The target is a protein involved in plasmid replication-relaxation, from Cytobacillus.

Target sequence: MEALIQDQPNPGVTQEYPLLTTKKGEVPLWDHPFLKGTKVLPKKYYPYTNLESVVEHFTRGRLDEKDFTLLKVLGDAICANENQLRRYLLPIMSSSQTSLRLDRLRRNGFVERWKIRIHGEEDIVKPPAPFTLGMAGFKLLKHYYNSDFFMDSNRWDSLGVGGIKRYVSMNELRCLMAEMNILKKWKWNPIIATNHQNNRPLGAAIIEFPQGQMNFLIDRVQGTQNYIGYFKERLFNWKNIYEHYGRIPVSEFPDNTSYIIIFASTLSIANHIHQELMLDTFPFNIWVCVEEDVLESGFNTSFYIPNKQDLKRIRLDF

Starting binder: MKSEEEAKKLIKELEYKVEQLEKIGTKEAEEKVEELEDYIEVLENMLEFGTYMPEDMSEDVKEKLK

A model of the two together, with the target as the first chain:
């Protein structure tokens, strides 16, 4: 009796979600249907629960300038894994110092660590831990910045892994753009023309090309959901906006050429979206970014332009 | 593989130093133990959570072991 090949991807995923398989036969980590996760409390846990204690901790010098910078970076990222935080902070502090600070900051509730696993593969796949602001971190930043771009730490009870995977995936693109020094501005959930939730992409960026600046409007495909229905509705909403204004206006962004970026975990999902929605027929620019190519080949060769027949892979030069 | 083995090696070195400091038992030795245990926890999390070994970790640990 021959045994099945033990290195195959989770068979339940392949049967139920055949398009969630990469060219190498793997399931993308941050689009995996069996992701599960919980917050992990530190052994030494003394969380601050009120603003006065948080501000006193900071003003007495128990948080230094670099700790405050780390909290701002995490708050601005919404949710980033430990490796992404190291990359974001590398110009300011070393990778080892970032990890030491994250661990210390957990003790007083400034940040929260998540333990992410894949159901049925807990001992095999151990993803980098995502971090979110804790209550103390949120209170501190809200006190000094009076801004709503920091996500309220209480929302993670309901968002859970579903929210985490979306932000971690987006922050990978953001990290790469920042490291290449082409990212001039980032805004989560920007207002497009009018303040209507179903018009707002997950994120937007000003990207510097040699020819000038462009606006990327980026949405993450959730491969286990009805993404065809989701993008059909959104693309038609953006088409109506384009027909009304002659462009896709992004609040707080200059009037650059806008590109809709559909960010898919696999090429198979990307092809399925194009086949069903005929992306080349829309009056505005649509590109597809494929996460498996980002991870395998790098950011510059991970974009596709739709034509009538298929998705044509392109190389971006910066 | 190599990164995991290096993390385990650094943990053993740190644990040995902690053991020696605990025999001393002064307030200064106890404070140093806490600092070294922070490093041990970070290295153990790298093994548990799939983070890579930063290039500066080995030199940072060596400085703390002086």
């Amino acid at each position: 009796m021959e045994a099945l090949i033990q290195d195959q991807p989770n068979p339940g995923v392949t049967q139920e979600y055949p398009l969630l398989t990469t060219k190498k036969g793997e399931v993308p980590l941050w689009d995996h249907p069996f992701l599960k996760g919980t917050k992990v409390l530190p052994k030494k846990y003394y969380p601050y629960t009120n603003l006065e204690s948080v501000v006193e901790h900071f003003t007495r010098g128990r948080l230094d300038e670099k700790d405050f910078t780390l909290l701002k970076v995490l708050g601005d990222a919404i949710c980033a894994n430990e490796n992404q935080l190291r990359r974001y902070l590398l110009p300011i502090m070393s990778s080892s110092q970032t990890s030491l600070r994250l661990d210390r900051l957990r003790r007083n509730g400034f940040v929260e660590r998540w333990k992410i696993r894949i159901h049925g593969e807990e001992d095999i796949v151990k993803p980098p831990a995502p971090f979110t602001l804790g209550m103390a971190g949120f209170k501190l930043l809200k006190h000094y910045y009076n801004s709503d771009f920091f996500m309220d730490s209480n929302r993670w009870d309901s968002l859970g892994v579903g929210g985490i995977k979306r932000y971690v995936s987006m922050n990978e693109l953001r990290c790469l753009m920042a490291e290449m020094n082409i990212l001039k501005k980032w805004k989560w959930n920007p207002i497009i023309a009018t303040n209507h939730q179903n018009n707002r992409p997950l994120g937007a960026a000003i990207i510097e090309f040699p020819q000038g600046q462009m606006n990327f409007l980026i949405d993450r495909v959730q491969g286990t959901q009805n993404y065809i229905g989701y993008f059909k509705e959104r693309l038609f909403n953006w088409k109506n906006i384009y027909e009304h204004y002659g462009r896709i206006p992004v609040s707080e962004f200059p009037d650059n050429t806008s590109y809709i970026i559909i960010f898919a975990s696999t090429l198979s999902i990307a092809n399925h979206i194009h086949q069903e929605l005929m992306l080349d027929t829309f009056p505005f620019n649509i590109w597809v970014c494929v996460e498996e190519d980002v991870l395998e080949s790098g950011f510059n060769t991970s974009f596709y332009i739709p034509n009538k027949q298929d998705l044509k892979r392109i190389r971006l030069d910066f | 593989m190599k990164s995991e083995e290096e993390a385990k090696k650094l943990i053993k070195e740190l644990e040995y130093k902690v053991e020696q400091l605990e025999k001393i038992g002064t307030k200064e030795a106890e404070e140093k133990v806490e600092e070294l245990e922070d490093y041990i926890e970070v290295l153990e999390n790298m093994l548990e959570f799939g983070t890579y070994m930063p290039e500066d970790m080995s030199e940072d640990v060596k400085e703390k072991l002086k």

All structures and binding effects here are model predictions, and experiments might show otherwise.

The first step is V42I+M46K, on the binder's second helix. V42 rests against the target's S99 and L100, while M46 only grazes its R86. One would expect this variant to bind much more weakly than the starting design. No reliable bound arrangement emerges. Isoleucine may crowd a snug site, or lysine may be repelled by R86.

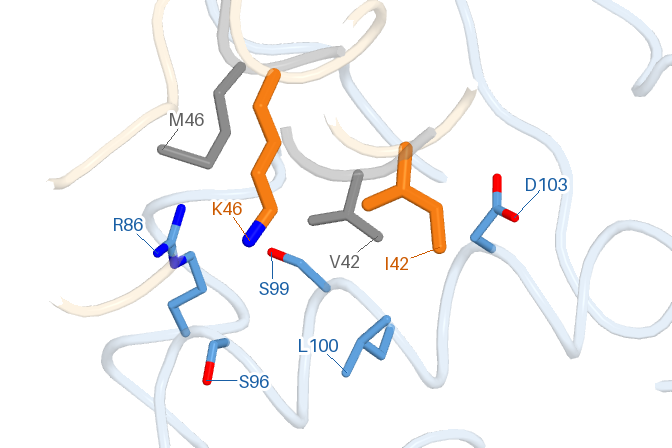
V42I+M46K near target R86, S99 and L100, with old side chains gray, new ones orange and target residues blue. Here and below, any dashes link polar atoms that lie close in one sampled model; some don't hold up in repeat predictions, and the text doesn't count them.

Consider V42A alone, which trims the side chain lying on target S99 and L100. Predicted affinity is lowered, so the starting design stays. Alanine just brushes target L100 and D103, probably leaving empty the space that valine fills.

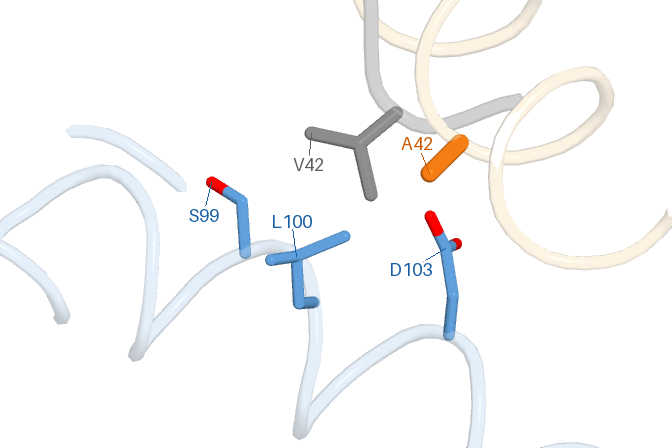
V42A beside target S99, L100 and D103.

D60, in the binder's third helix, hydrogen-bonds to target S96. If D60Y is made, the binder is predicted to bind about equally well, and the mutation is not kept. Tyrosine lies against target S96 and Q97, so packing may compensate for the lost bond.

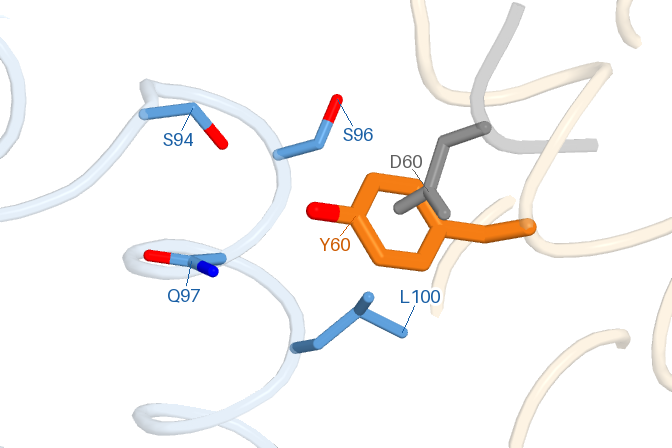
D60Y beside target S96 and Q97.

E48W replaces a second-helix glutamate that forms salt bridges with target K115 and R117 and a backbone hydrogen bond with R117. One would expect far weaker binding than with the starting design. The model cannot place this binder with confidence, plausibly because a bulky, neutral ring cannot pair with those positive charges.

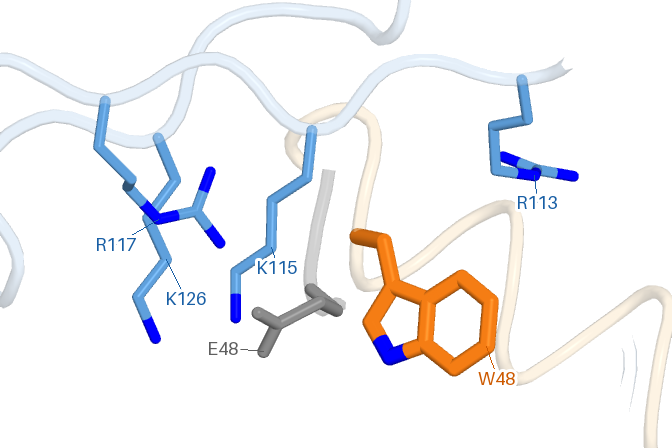
E48W, laid onto the earlier design's pose, near target K115 and R117.

Consider E13Q+Y52D. E13, in the first helix, has no lasting target contact, while the loop residue Y52 leans on target N83 and makes a backbone hydrogen bond with R86. Predicted affinity is raised, making this the best design so far. Q13 stays out of contact, and D52 has backbone hydrogen bonds with both N83 and R86. A small acid may suit the arginine's surroundings, though neither mutation is tested alone.

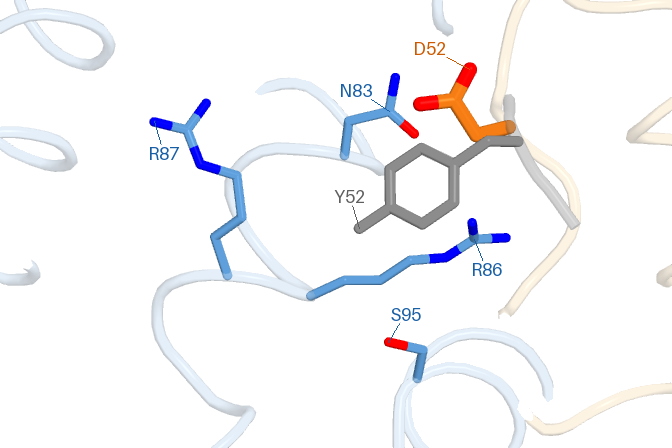
Y52D beside target N83 and R86.

The next step is E41L+P54R. On the second helix, E41 forms a salt bridge with target R107 and lies against the like-charged D103; in the loop, P54 sits on target R86, S95 and S96. If both mutations are made, the binder is predicted to bind far worse than the best design so far. No dependable complex results. Leucine cannot form the salt bridge, and arginine may be repelled by R86, so either could be responsible.

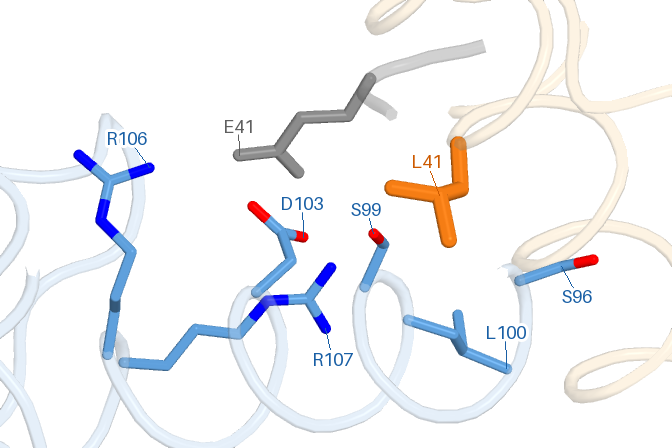
E41L near target D103 and R107.

E41N+V42D changes the binder's partner for target R107 and the valine on target S99 and L100. One would expect much weaker binding than with the best design so far. N41 hydrogen-bonds to target D103 but has no salt bridge. D42 still touches S99 and L100, but brings a negative charge near target E82. A lost attraction and a charge in a partly nonpolar site could both contribute.

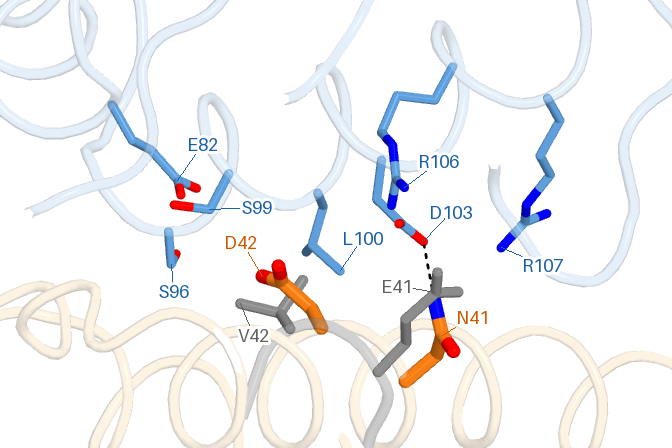
E41N+V42D near target E82, S99, L100, D103 and R107.

Consider S3G+M46N. Neither S3, near the binder's N-terminus, nor M46 now has a persistent target contact. Computed affinity is raised, and both mutations are carried forward. G3 makes no steady contact, and N46 lightly touches target E82 and R86. Binder V42 gains a backbone hydrogen bond with target D103 and binder F49 reaches target V40, though D52 loses its backbone bond with N83. Polar asparagine may suit its charged neighbors, but its contribution cannot be separated from glycine's.

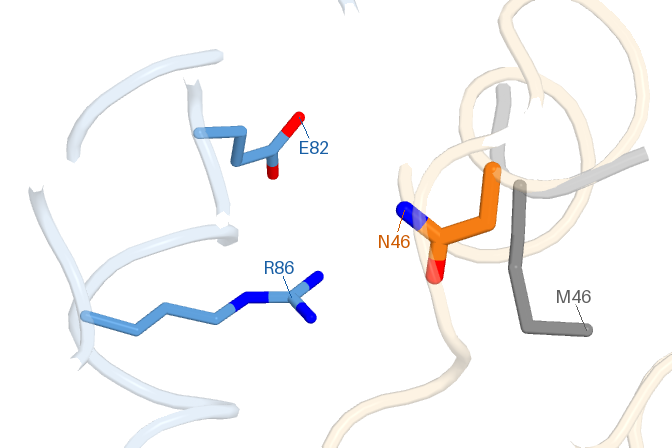
M46N beside target E82 and R86.

F49, on the second helix, nestles against target V40, R113, K115 and A129. If F49W is made, the binder is expected to bind far worse than the best design so far. Tryptophan touches the same residues, while binder V42 loses its backbone bond with target D103. The contacts explain little, although the larger ring may nudge the helix out of place.

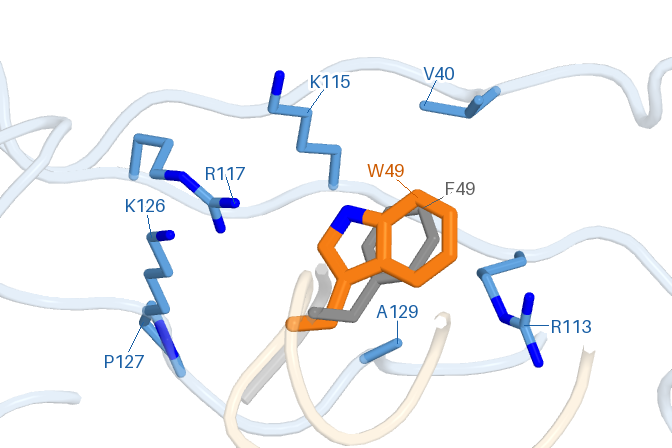
F49W among target V40, R113, K115 and A129.

D56H alters a third-helix aspartate that hydrogen-bonds to target S94 and to both the side chain and backbone of S96. One would expect much weaker binding than with the best design so far. Histidine holds no steady contact, and binder E55 and D60 lose their hydrogen bonds to target S95 and Q97. The compact carboxylate, a good acceptor for serine hydroxyls and backbone amides, seems to anchor this whole stretch.

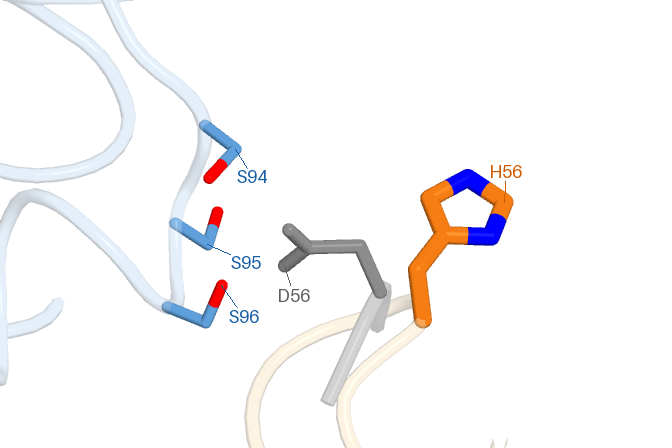
D56H beside target S94, S95 and S96.

Consider N46M+D52I. N46 skims target E82 and R86, and D52 has a backbone hydrogen bond with R86. Relative to the best design so far, predicted affinity is sharply lowered, and no convincing complex forms. Earlier designs tolerate methionine at 46, so suspicion falls on isoleucine, whose branching near the backbone may distort a loop that accepts tyrosine or aspartate.

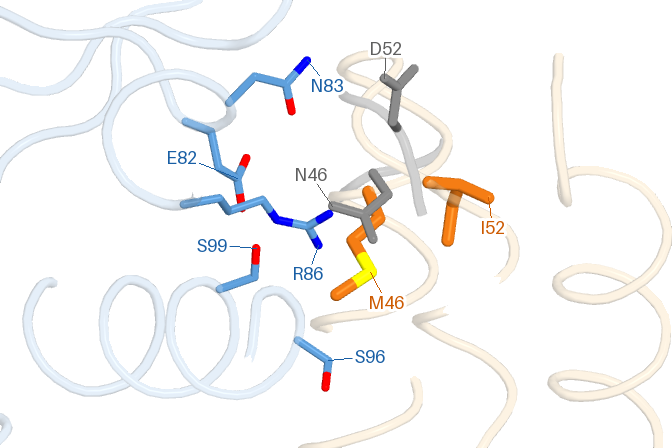
N46M+D52I near target E82, N83 and R86.

L47F+F49I changes a second-helix leucine that scarcely reaches target K126, along with the ring lying on target V40, R113, K115 and A129. If both are made, the binder is predicted to bind much worse than the best design so far. Its position on the target becomes uncertain. Isoleucine may fit poorly where a flat ring sat, though the added bulk at 47 could also matter.

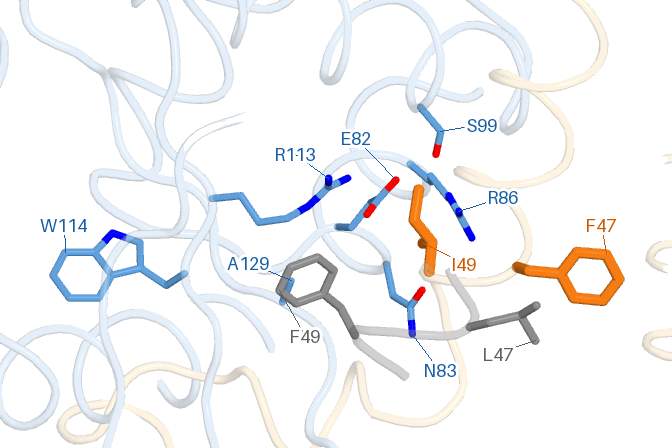
L47F+F49I, laid onto the earlier design's pose, with target R113, W114 and A129.

E15K reverses a first-helix charge that has no stable contact with the target. One would expect this variant to bind more tightly, and it becomes the best design so far. K15 makes no steady contact either, but binder D52 now packs against target N83 and hydrogen-bonds to it. The effect is presumably indirect, and the contacts do not reveal how it arises.

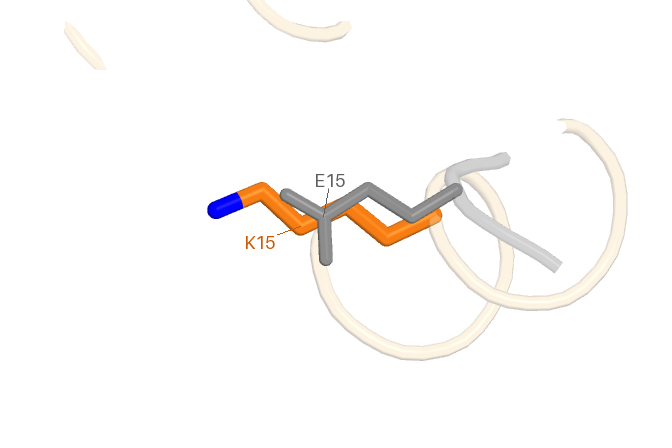
E15K, with no target residue close enough to be drawn.

Consider E41D+P54I, which shortens the acid paired with target R107 and replaces the proline on target R86, S95 and S96. Relative to the best design so far, modelled affinity is greatly lowered. D41 keeps the salt bridge but no longer packs against D103, I54 has no lasting contact, and binder T51 lets go of target E82. Proline's rigid ring may hold the loop in shape, but the shorter acid could share the blame.

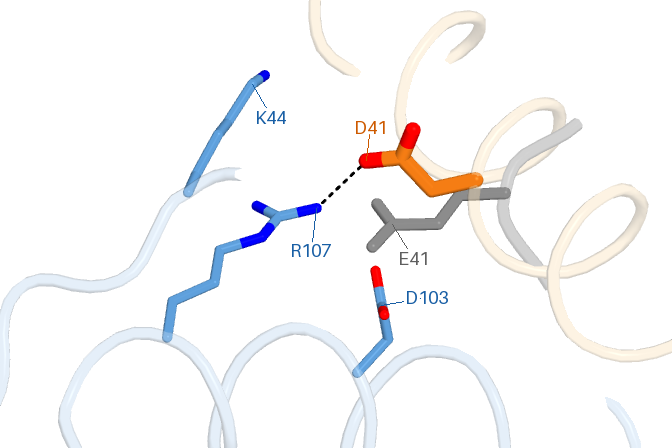
E41D near target K44, D103 and R107.

In the best design so far, E48 forms a salt bridge with target K115 and a backbone hydrogen bond with R117. If E48D is made, the binder is predicted to bind far worse. Aspartate retains both interactions, yet binder T51 loses its hydrogen bond to target E82. Charge alone seems insufficient: the shorter side chain may have to pull the binder out of position to reach K115.

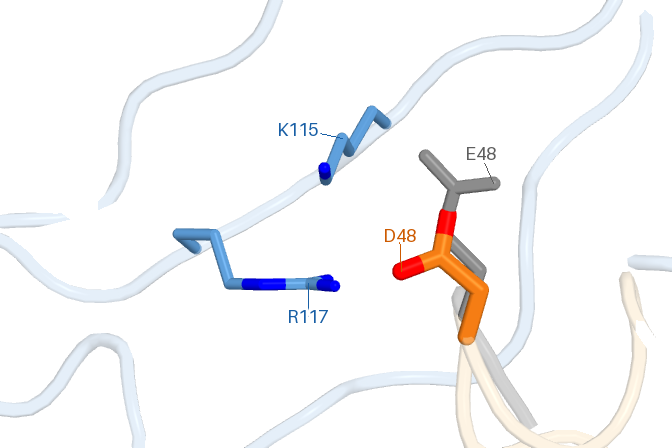
E48D beside target K115 and R117.

E41D+E55S again shortens the partner of target R107, and also replaces a loop glutamate hydrogen-bonded to target S95. One would expect much weaker binding than with the best design so far. D41 now hardly reaches D103 or R107, and S55 only grazes S95. Both side chains may be too short, although their effects are not separated.

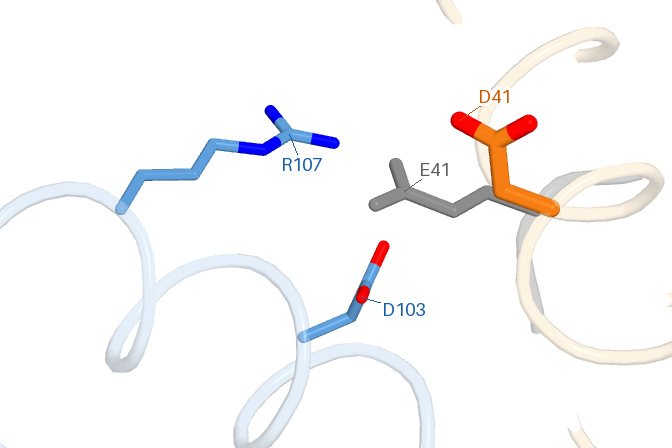
E41D beside target D103 and R107.

Consider N45E+E48K. N45, on the second helix, hydrogen-bonds to target D103 and rests on R113, while E48 pairs with target K115. Relative to the best design so far, predicted affinity is steeply lowered. E45 gains salt bridges with target R106 and R113 but sits near the like-charged D103. K48 loses the K115 and R117 contacts and merely brushes target K126. Repulsion at either position may outweigh the new bridges.

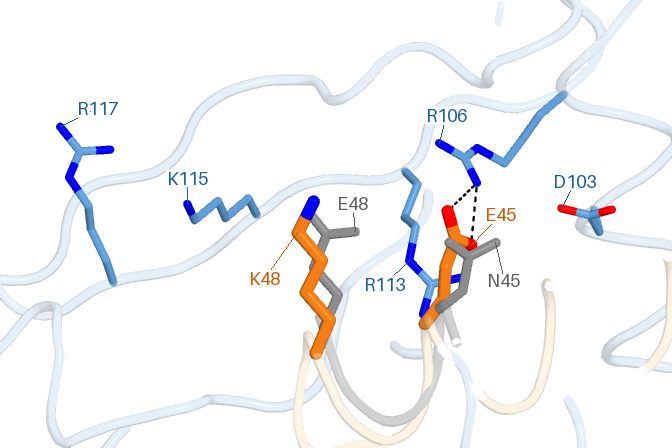
N45E+E48K near target D103, R106, R113, K115 and R117.

The best design overall carries S3G+E13Q+E15K+M46N+Y52D. It is predicted to bind far better than the starting design, with a confidently modelled interface.

Final binder: MKGEEEAKKLIKQLKYKVEQLEKIGTKEAEEKVEELEDYIEVLENNLEFGTDMPEDMSEDVKEKLK

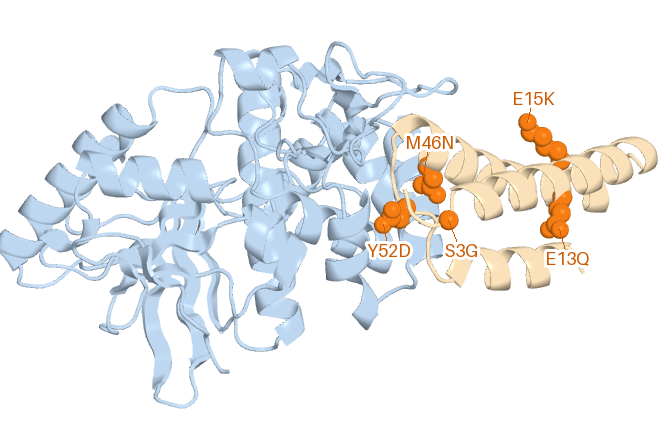
The final complex, with the target pale blue, the binder pale orange and side chains that differ from the start as orange spheres.

The predictions favor a binder whose second helix meets the target's positive charges with acids: D38 and E41 for target R107, and E48 for target K115. Glutamate's length appears to matter at 48, and possibly at 41. Between these charges, the favored binder places Y39 and a compact V42 on target L100, a neutral, polar N45 by target D103, and a phenylalanine at 49 against target V40, R113, K115 and A129.

In the binder's loop and third helix, the predictions favor polar T51 and D52 facing target E82 and N83, proline at 54, and E55 and D56 hydrogen-bonded to the target's serines at 94 to 96. Position 60 accepts either aspartate or tyrosine. They argue against shrinking V42, enlarging F49, putting histidine at 56, and shortening E48 or removing its negative charge. Binder positions away from the interface also deserve attention, since E15K improves predicted binding without any steady contact of its own.